# A nanobody against a grapevine S-protein homolog

On the S-protein homolog from *Vitis rotundifolia*, the starting nanobody covered a surface formed by an exposed strand and the chain's C-terminal segment, where open backbone edges ran alongside hydrophobic and charged side chains. All structures and binding outcomes described here came from computation, not measurement.

Target sequence: MSFLSGDTQAQQQGYREDGWLRDIFRPKFKILIDNRLRIPLAILCHSEDENSGNQVIQPGRSYSFQFRIYGFLILGPTVYCNMRWGPSSLEFTAYDGWRDRNEVGLHYSVNRNGIYINSNGQLSKFIEWV

Starting nanobody: EVQLVESGGGLVQPGGSLRLSCAASGRTINDYPMAWFRQAPGQEREFVAGIIHPGDARLYADSVRGRFTNSRDNSKNTLYLQMNSLRAEDTAVYYCAAGTGSPYRLSTEPETYDYWGQGTLVTVSS

Folding the sequences together gives this model.
């Protein structure tokens, strides 16, 4: 009786487990941004480790940016986003490890009145401007 | 009630830098939208930069974007304006303002702000 196939599977499983351990301890967090303006929204989001690159979100469209977090630590990357639309510009903290410790992702909607957080279709104020 | 005191103004050559401070007392600045305005002789007050707690968001007038940086230090209850690459047209009295009736709202309109400092003069001249 031979168990060579079982041993081979265990070794292959071990090599792949190195990648899944990273995903468990450093899961991905997603920021989704809707452009509800009638003009293009330029945005660049970045952290210490990752960068969205310059993006232009057309009216009515969305963009997402992902990065790895530290699942059990309040110390993690802080993500900043710089936005420009028409003559206006704004920068803000899009992710903070302590502020957002109970979130699995964040969905921002940008309209002419400000930036709102979208939770299952319900908008709440984040930043308003005049 | 919040009391605001600006400092750090002075005479500087074009291309130079200054850092303005706005020390607040009475209440924590973290609870208020805050802004810098400036006024040159014969001109109306002009929005320069704003900052608000949710998201640590910063809004800049187009004329200063990339040159000025707004920040706050909650432990010192102080707002800062770092001004780099100064130009003659930046010459003005700079004012710190706080409070717009909503903790979520920044404004570029001076009349919306509840509290004001006395101002600090910045002169950019050769």
């Amino acid at each position: 009786m031979s168990f060579l196939s079982g041993d081979t599977q265990a070794q292959q499983q071990g090599y792949r487990e190195d990648g899944w351990l990273r995903d468990i301890f450093r899961p991905k967090f997603k920021i989704l941004i809707d452009n509800r303006l009638r003009i293009p929204l330029a945005i660049l989001c970045h952290s210490e480790d990752e960068n969205s690159g310059n993006q232009v979100i057309q009216p009515g469209r969305s963009y997402s940016f992902q990065f790895r977090i530290y699942g059990f630590l309040i110390l993690g990357p802080t993500v900043y986003c710089n936005m420009r639309w028409g003559p206006s510009s704004l920068e803000f903290t899009a992710y903070d490890g302590w502020r957002d410790r109970n979130e699995v992702g964040l969905h921002y909607s940008v309209n002419r009145n400000g930036i709102y957080i979208n939770s299952n279709g319900q908008l709440s104020k984040f930043i308003e401007w005049v | 009630e919040v009391q605001l005191v600006e400092s750090g103004g002075g005479l500087v050559q074009p291309g130079g830098s200054l850092r303005l401070s706005c020390a607040a007392s009475g209440r924590t600045i973290n609870d208020y939208p805050m802004a810098w305005f400036r006024q040159a002789p014969g001109q109306e007050r002009e929005f320069v930069a704003g900052i608000i707690h949710p998201g640590d968001a910063r809004l800049y007038a187009d004329s200063v974007r990339g040159r000025f940086t707004n920040s706050r230090d909650n432990s010192k209850n102080t707002l800062y304006l770092q001004m780099n690459s100064l130009r003659a047209e930046d010459t003005a009295v700079y004012y710190c303002a706080a409070g717009t009736g909503s903790p979520y709202r920044l404004s570029t309109e001076p009349e919306t702000y509840d509290y004001w400092g006395q101002g600090t003069l910045v002169t950019v001249s050769s």

Residues are numbered sequentially along each chain, not by an antibody scheme. In CDR2, the backbones of G55 and R58 paired with target T93 and E91, while I52, P54 and A57 lay against hydrophobic side chains. In CDR3, Y104 and L106 made backbone hydrogen bonds to the target's tail. Each round modified the working design, the best one so far, which was initially this nanobody.

## The strand edge and the tail

Round 1 combined Y104T and L106G in CDR3 and underperformed in silico. Y104 had rested against target K125, and both original residues had bonded to the backbone of target E128. The variant could not be placed reliably. Smaller side chains may have left this pairing poorly supported, though the effects of the replacements could not be separated.

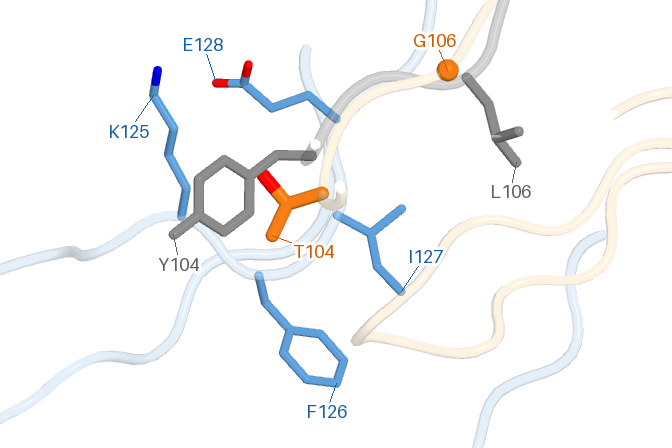
Y104T and L106G, laid onto the earlier design's pose, beside target K125, F126, I127 and E128, with old side chains gray, new ones orange and target residues blue. Only one of the repeated predictions is pictured each time, with dashes for its possible hydrogen bonds; the description keeps to bonds found in a majority of the models.

In round 2, the CDR2 replacement R58Y was computed to be unfavorable. Arginine had paired with the backbone of target E91 and leaned against that residue, whereas the tyrosine variant had no dependable binding geometry. A flexible, positive side chain plausibly suited the neighboring glutamate better than a neutral ring.

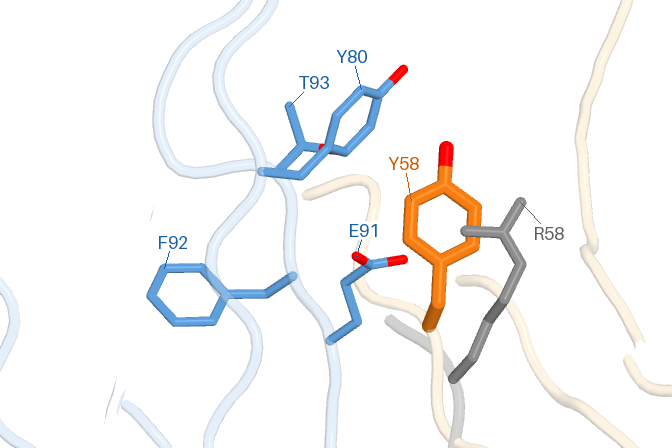
R58Y near target Y80, E91, F92 and T93.

D56Y in CDR2 and R105Y in CDR3, tried together in round 3, underperformed in silico. D56 had only grazed target residues E91 to T93, while R105 had lain against target E128. With the new arrangement uncertain, either added bulk or lost charge could have been responsible.

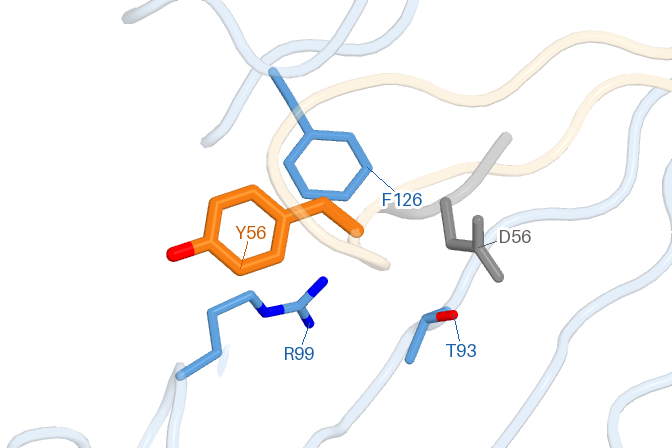
D56Y near target T93, R99 and F126.

Round 4 paired G55S in CDR2 with P103R in CDR3, and predicted binding was essentially unchanged. Serine kept the backbone pairing with target T93 and touched target F126, which binder P54 no longer did. Binder D56 gained a hydrogen bond to T93, while neither proline nor arginine at 103 engaged the target consistently. The contacts seemed to have been redistributed without net benefit, and the pair was not kept.

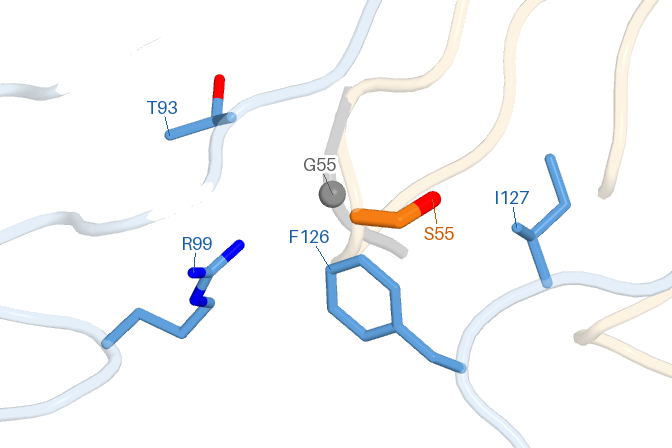
G55S beside target T93, R99, F126 and I127.

## Around target I127 and E128

The CDR2 replacement A57F, in round 5, was computed to be strongly unfavorable. Alanine's methyl group had nestled among target L90, F92 and I127, and no convincing complex emerged with phenylalanine. Although the site was hydrophobic, it probably lacked room for a ring so close to the paired backbones.

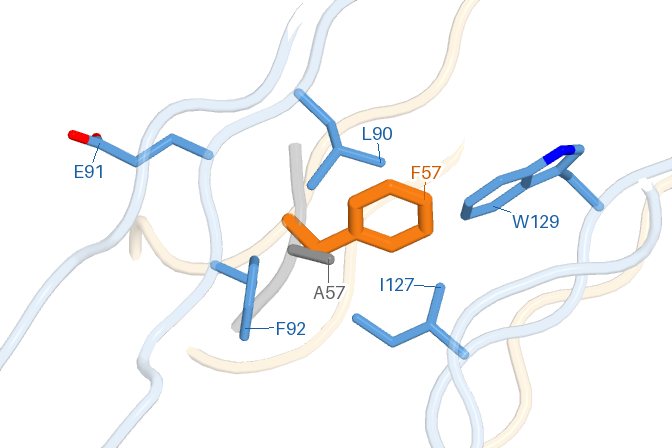
A57F among target L90, E91, F92, I127 and W129.

Round 6 tested L106A alone in CDR3, and it underperformed in silico. Leucine had bonded through its backbone to target E128 and V130, and the alanine variant's placement was uncertain. Alanine could in principle make the same bonds, so these contacts did not explain the loss. The larger side chain may have helped hold the loop in shape.

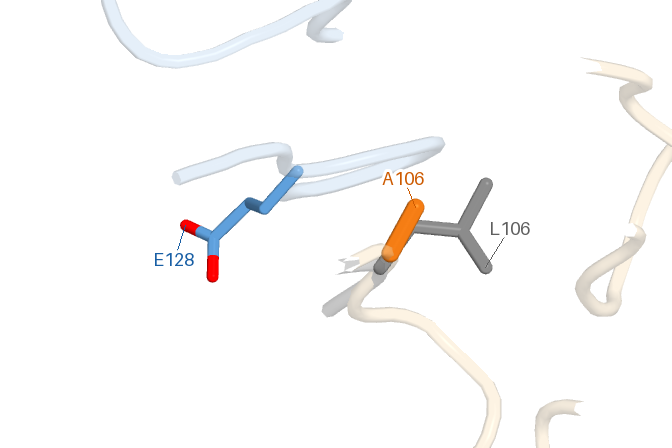
L106A beside target E128.

With R58A and Y104V, the round 7 variant underperformed in silico by a wide margin. The original residues had paired with target E91 and E128, respectively, and the variant found no well-defined position. Shortening both side chains may have weakened both sides of the interface, but neither replacement could be blamed individually.

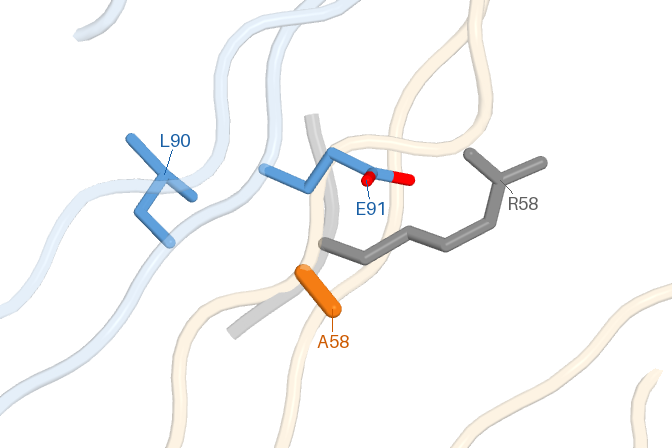
R58A beside target L90 and E91.

Round 8 introduced G55H and Y104R, a combination computed to be about neutral. Histidine preserved the bonds to target T93, hydrogen-bonded to target R99 and the F126 backbone, and lay against F126 and I127. Arginine at 104 kept the E128 pairing and exchanged K125 contact for a bond to the F126 backbone, while binder P54 lost its contact with F126. The new polar bonds may only have repaid the cost of shedding water, and the working design stood.

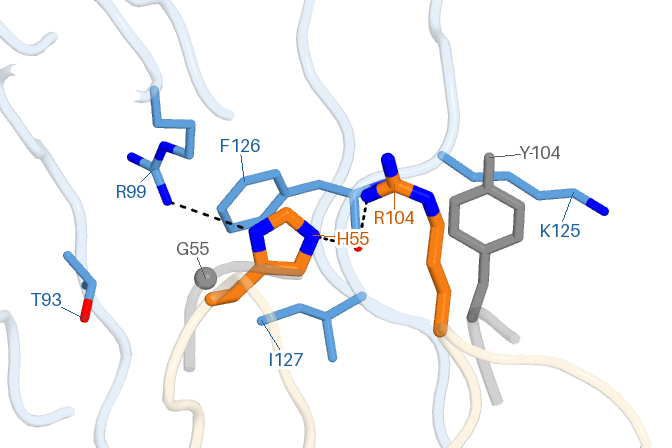
G55H and Y104R with target T93, R99, K125, F126 and I127.

Trimming CDR2 with I52V in round 9 made no appreciable difference in silico. Valine reached target I127 as isoleucine had, although binder P54 lost touch with target F126. Either branched hydrophobic residue apparently sufficed, and isoleucine stayed.

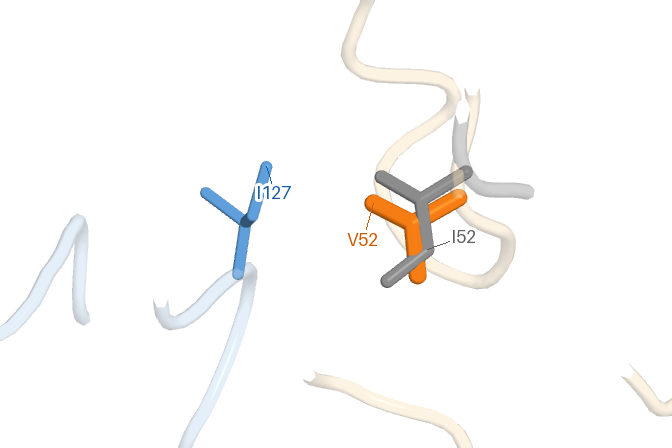
I52V beside target I127.

In round 10, Y104G on its own was computed to be unfavorable. It removed the ring that had met target K125, and the complex became too uncertain to tell whether the E128 pairing survived. Considered with the threonine, valine and arginine variants, this suggested that position 104 needed a large side chain, though not necessarily an aromatic one.

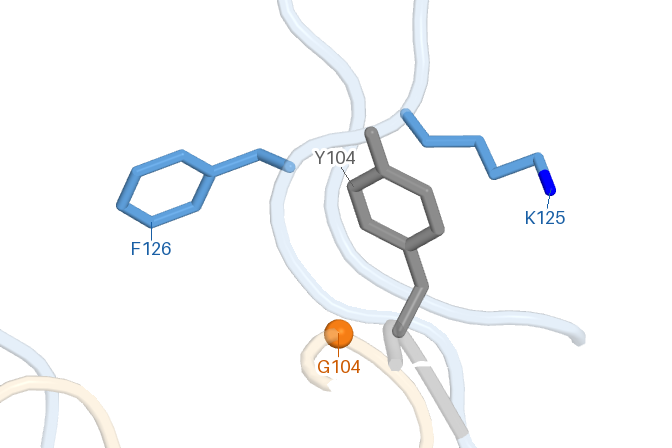
Y104G near target K125 and F126.

## The CDR2 tip and the neighboring CDR3 loop

Round 11 made the replacements P54F and G55F, which left predicted binding about level. F54 lost proline's contact with target F126, while F55 lay against target R99 and F126 and retained the T93 bonds. Binder Y60 and D62 gained contacts with target S89 and P87, and binder R105 formed a salt bridge with target E128. However, binder A57 and Y104 let go of target L90 and K125. Gains and losses appeared to cancel, and the pair was set aside.

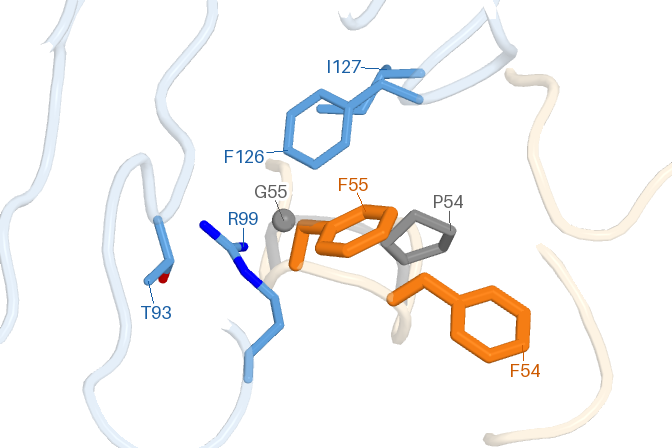
G55F and P54F near target T93, R99, F126 and I127.

G55L, in round 12, outperformed the working design in silico. Leucine kept the backbone pairing with target T93 and reached target F92, Y108, I117 and I127, a hydrophobic recess that glycine could not fill. Burying that surface probably contributed to the gain. Nearby, binder P54 shifted from target F126 to I127, A57 lost I127, and Y104 moved from target K125 to F126. Binder Y60 also paired with the backbone of target S89. The replacement was carried forward.

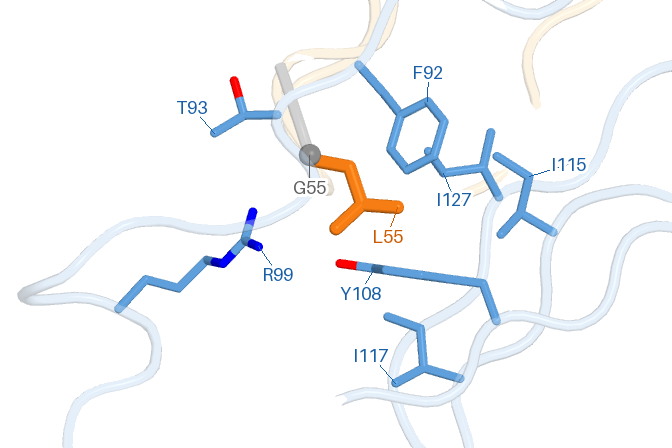
G55L among target F92, T93, R99, Y108, I115, I117 and I127.

Round 13 added R58K in CDR2 and P110E in CDR3, and the pair was computed to be favorable. Lysine retained arginine's positive charge and its backbone bond to target E91, while position 110 made no persistent target contact before or after. The contacts did not account for the improvement, and neither replacement could be credited alone. Both entered the working design.

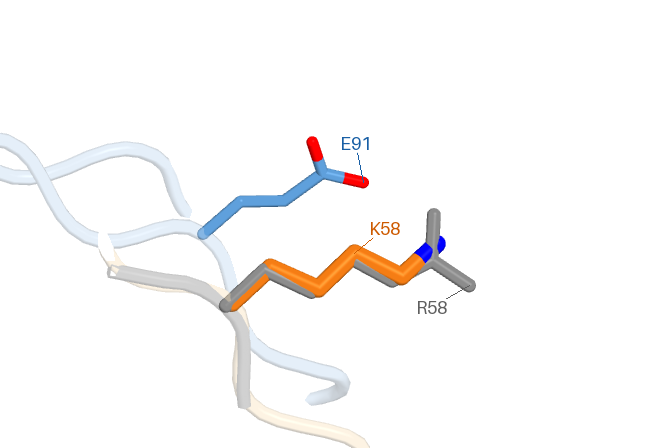
R58K beside target E91.

For L55Y, in round 14, the computed outcome was much the same as for leucine. Tyrosine kept the T93 pairing and I127 contact but traded target F92 and Y108 for R99 and F126, and binder A57 regained target I127. Covering these neighboring residues seemed to compensate for leaving the recess. Leucine was retained.

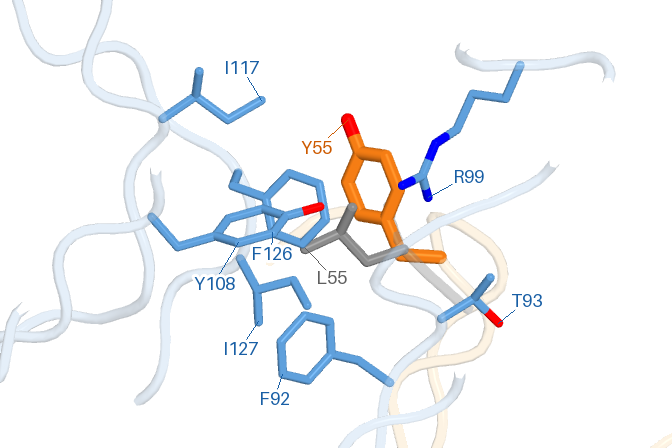
L55Y with target F92, T93, R99, Y108, I117, F126 and I127.

Round 15 tried L55R, which outperformed the working design in silico. Arginine preserved the T93 pairing and gave up leucine's contacts with target F92 and I127, lying instead along R99, I117 and F126. It also formed a salt bridge with target D100 and a hydrogen bond to target Y108. Its combination of a long hydrocarbon stem and a charged tip apparently outweighed the nearby positive charge of R99.

Elsewhere, binder S102 bonded to target E128, and binder A57 and Y104 picked up target F126 and K125. Binder I52 and R105 lost packing against target I127 and E128. R55 joined the working design.

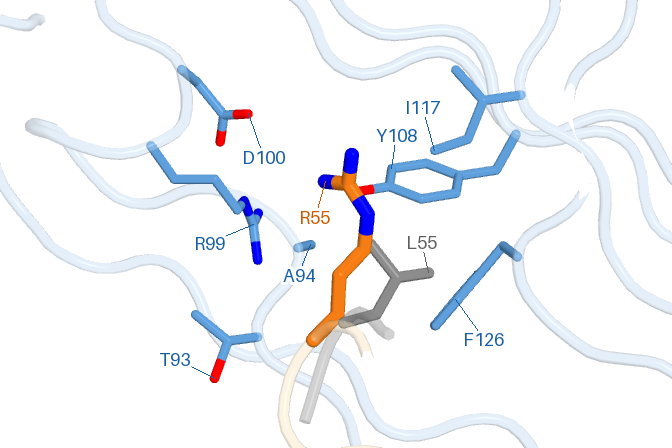
L55R with target T93, A94, R99, D100, Y108, I117 and F126.

In round 16, Y104F was computed to be roughly neutral. Phenylalanine still rested on target K125 and F126 and paired with the E128 backbone, losing only the packing against E128. The hydroxyl group therefore seemed dispensable, and the working design kept tyrosine.

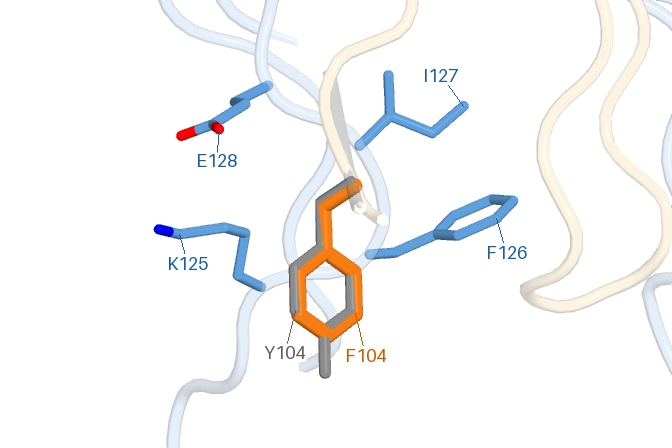
Y104F beside target K125, F126, I127 and E128.

## The interface as a whole

The best design came from round 15 and carried G55R, R58K and P110E. It outperformed the starting nanobody in silico by a large margin, and its interface was modelled with confidence.

Final nanobody: EVQLVESGGGLVQPGGSLRLSCAASGRTINDYPMAWFRQAPGQEREFVAGIIHPRDAKLYADSVRGRFTNSRDNSKNTLYLQMNSLRAEDTAVYYCAAGTGSPYRLSTEEETYDYWGQGTLVTVSS

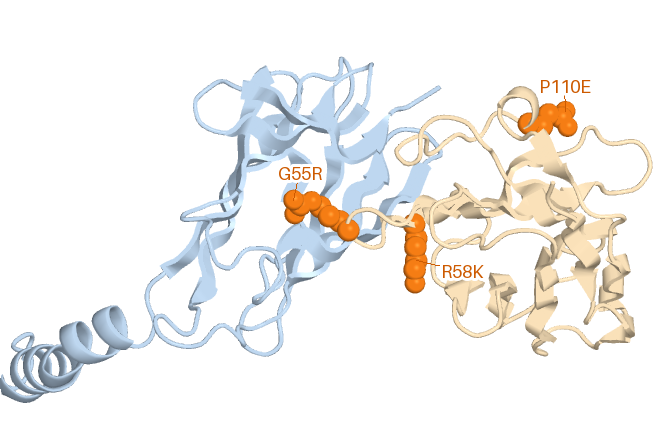
The final complex, with the target pale blue, the binder pale orange and side chains that differ from the start as orange spheres.

The predictions favored a binder that paired with both exposed backbone edges. Binder positions 55, 58, 60 and 62 bonded to target T93, E91, S89 and P87, while 104 and 106 held target E128. At 55, they favored arginine, which could cover hydrophobic surface and still reach target D100 and Y108. Leucine gave a gain over glycine, but polarity or aromatic bulk alone offered no clear further advantage.

Around that position, the predictions favored a small residue at 57, a long positive one at 58, a large one at 104 and leucine at 106. Lysine at 58 was supported only in combination with glutamate at 110. They argued against a ring at 57 or 58, against removing the side chain at 104 or shortening it at 106, and against placing tyrosines at 56 and 105 together.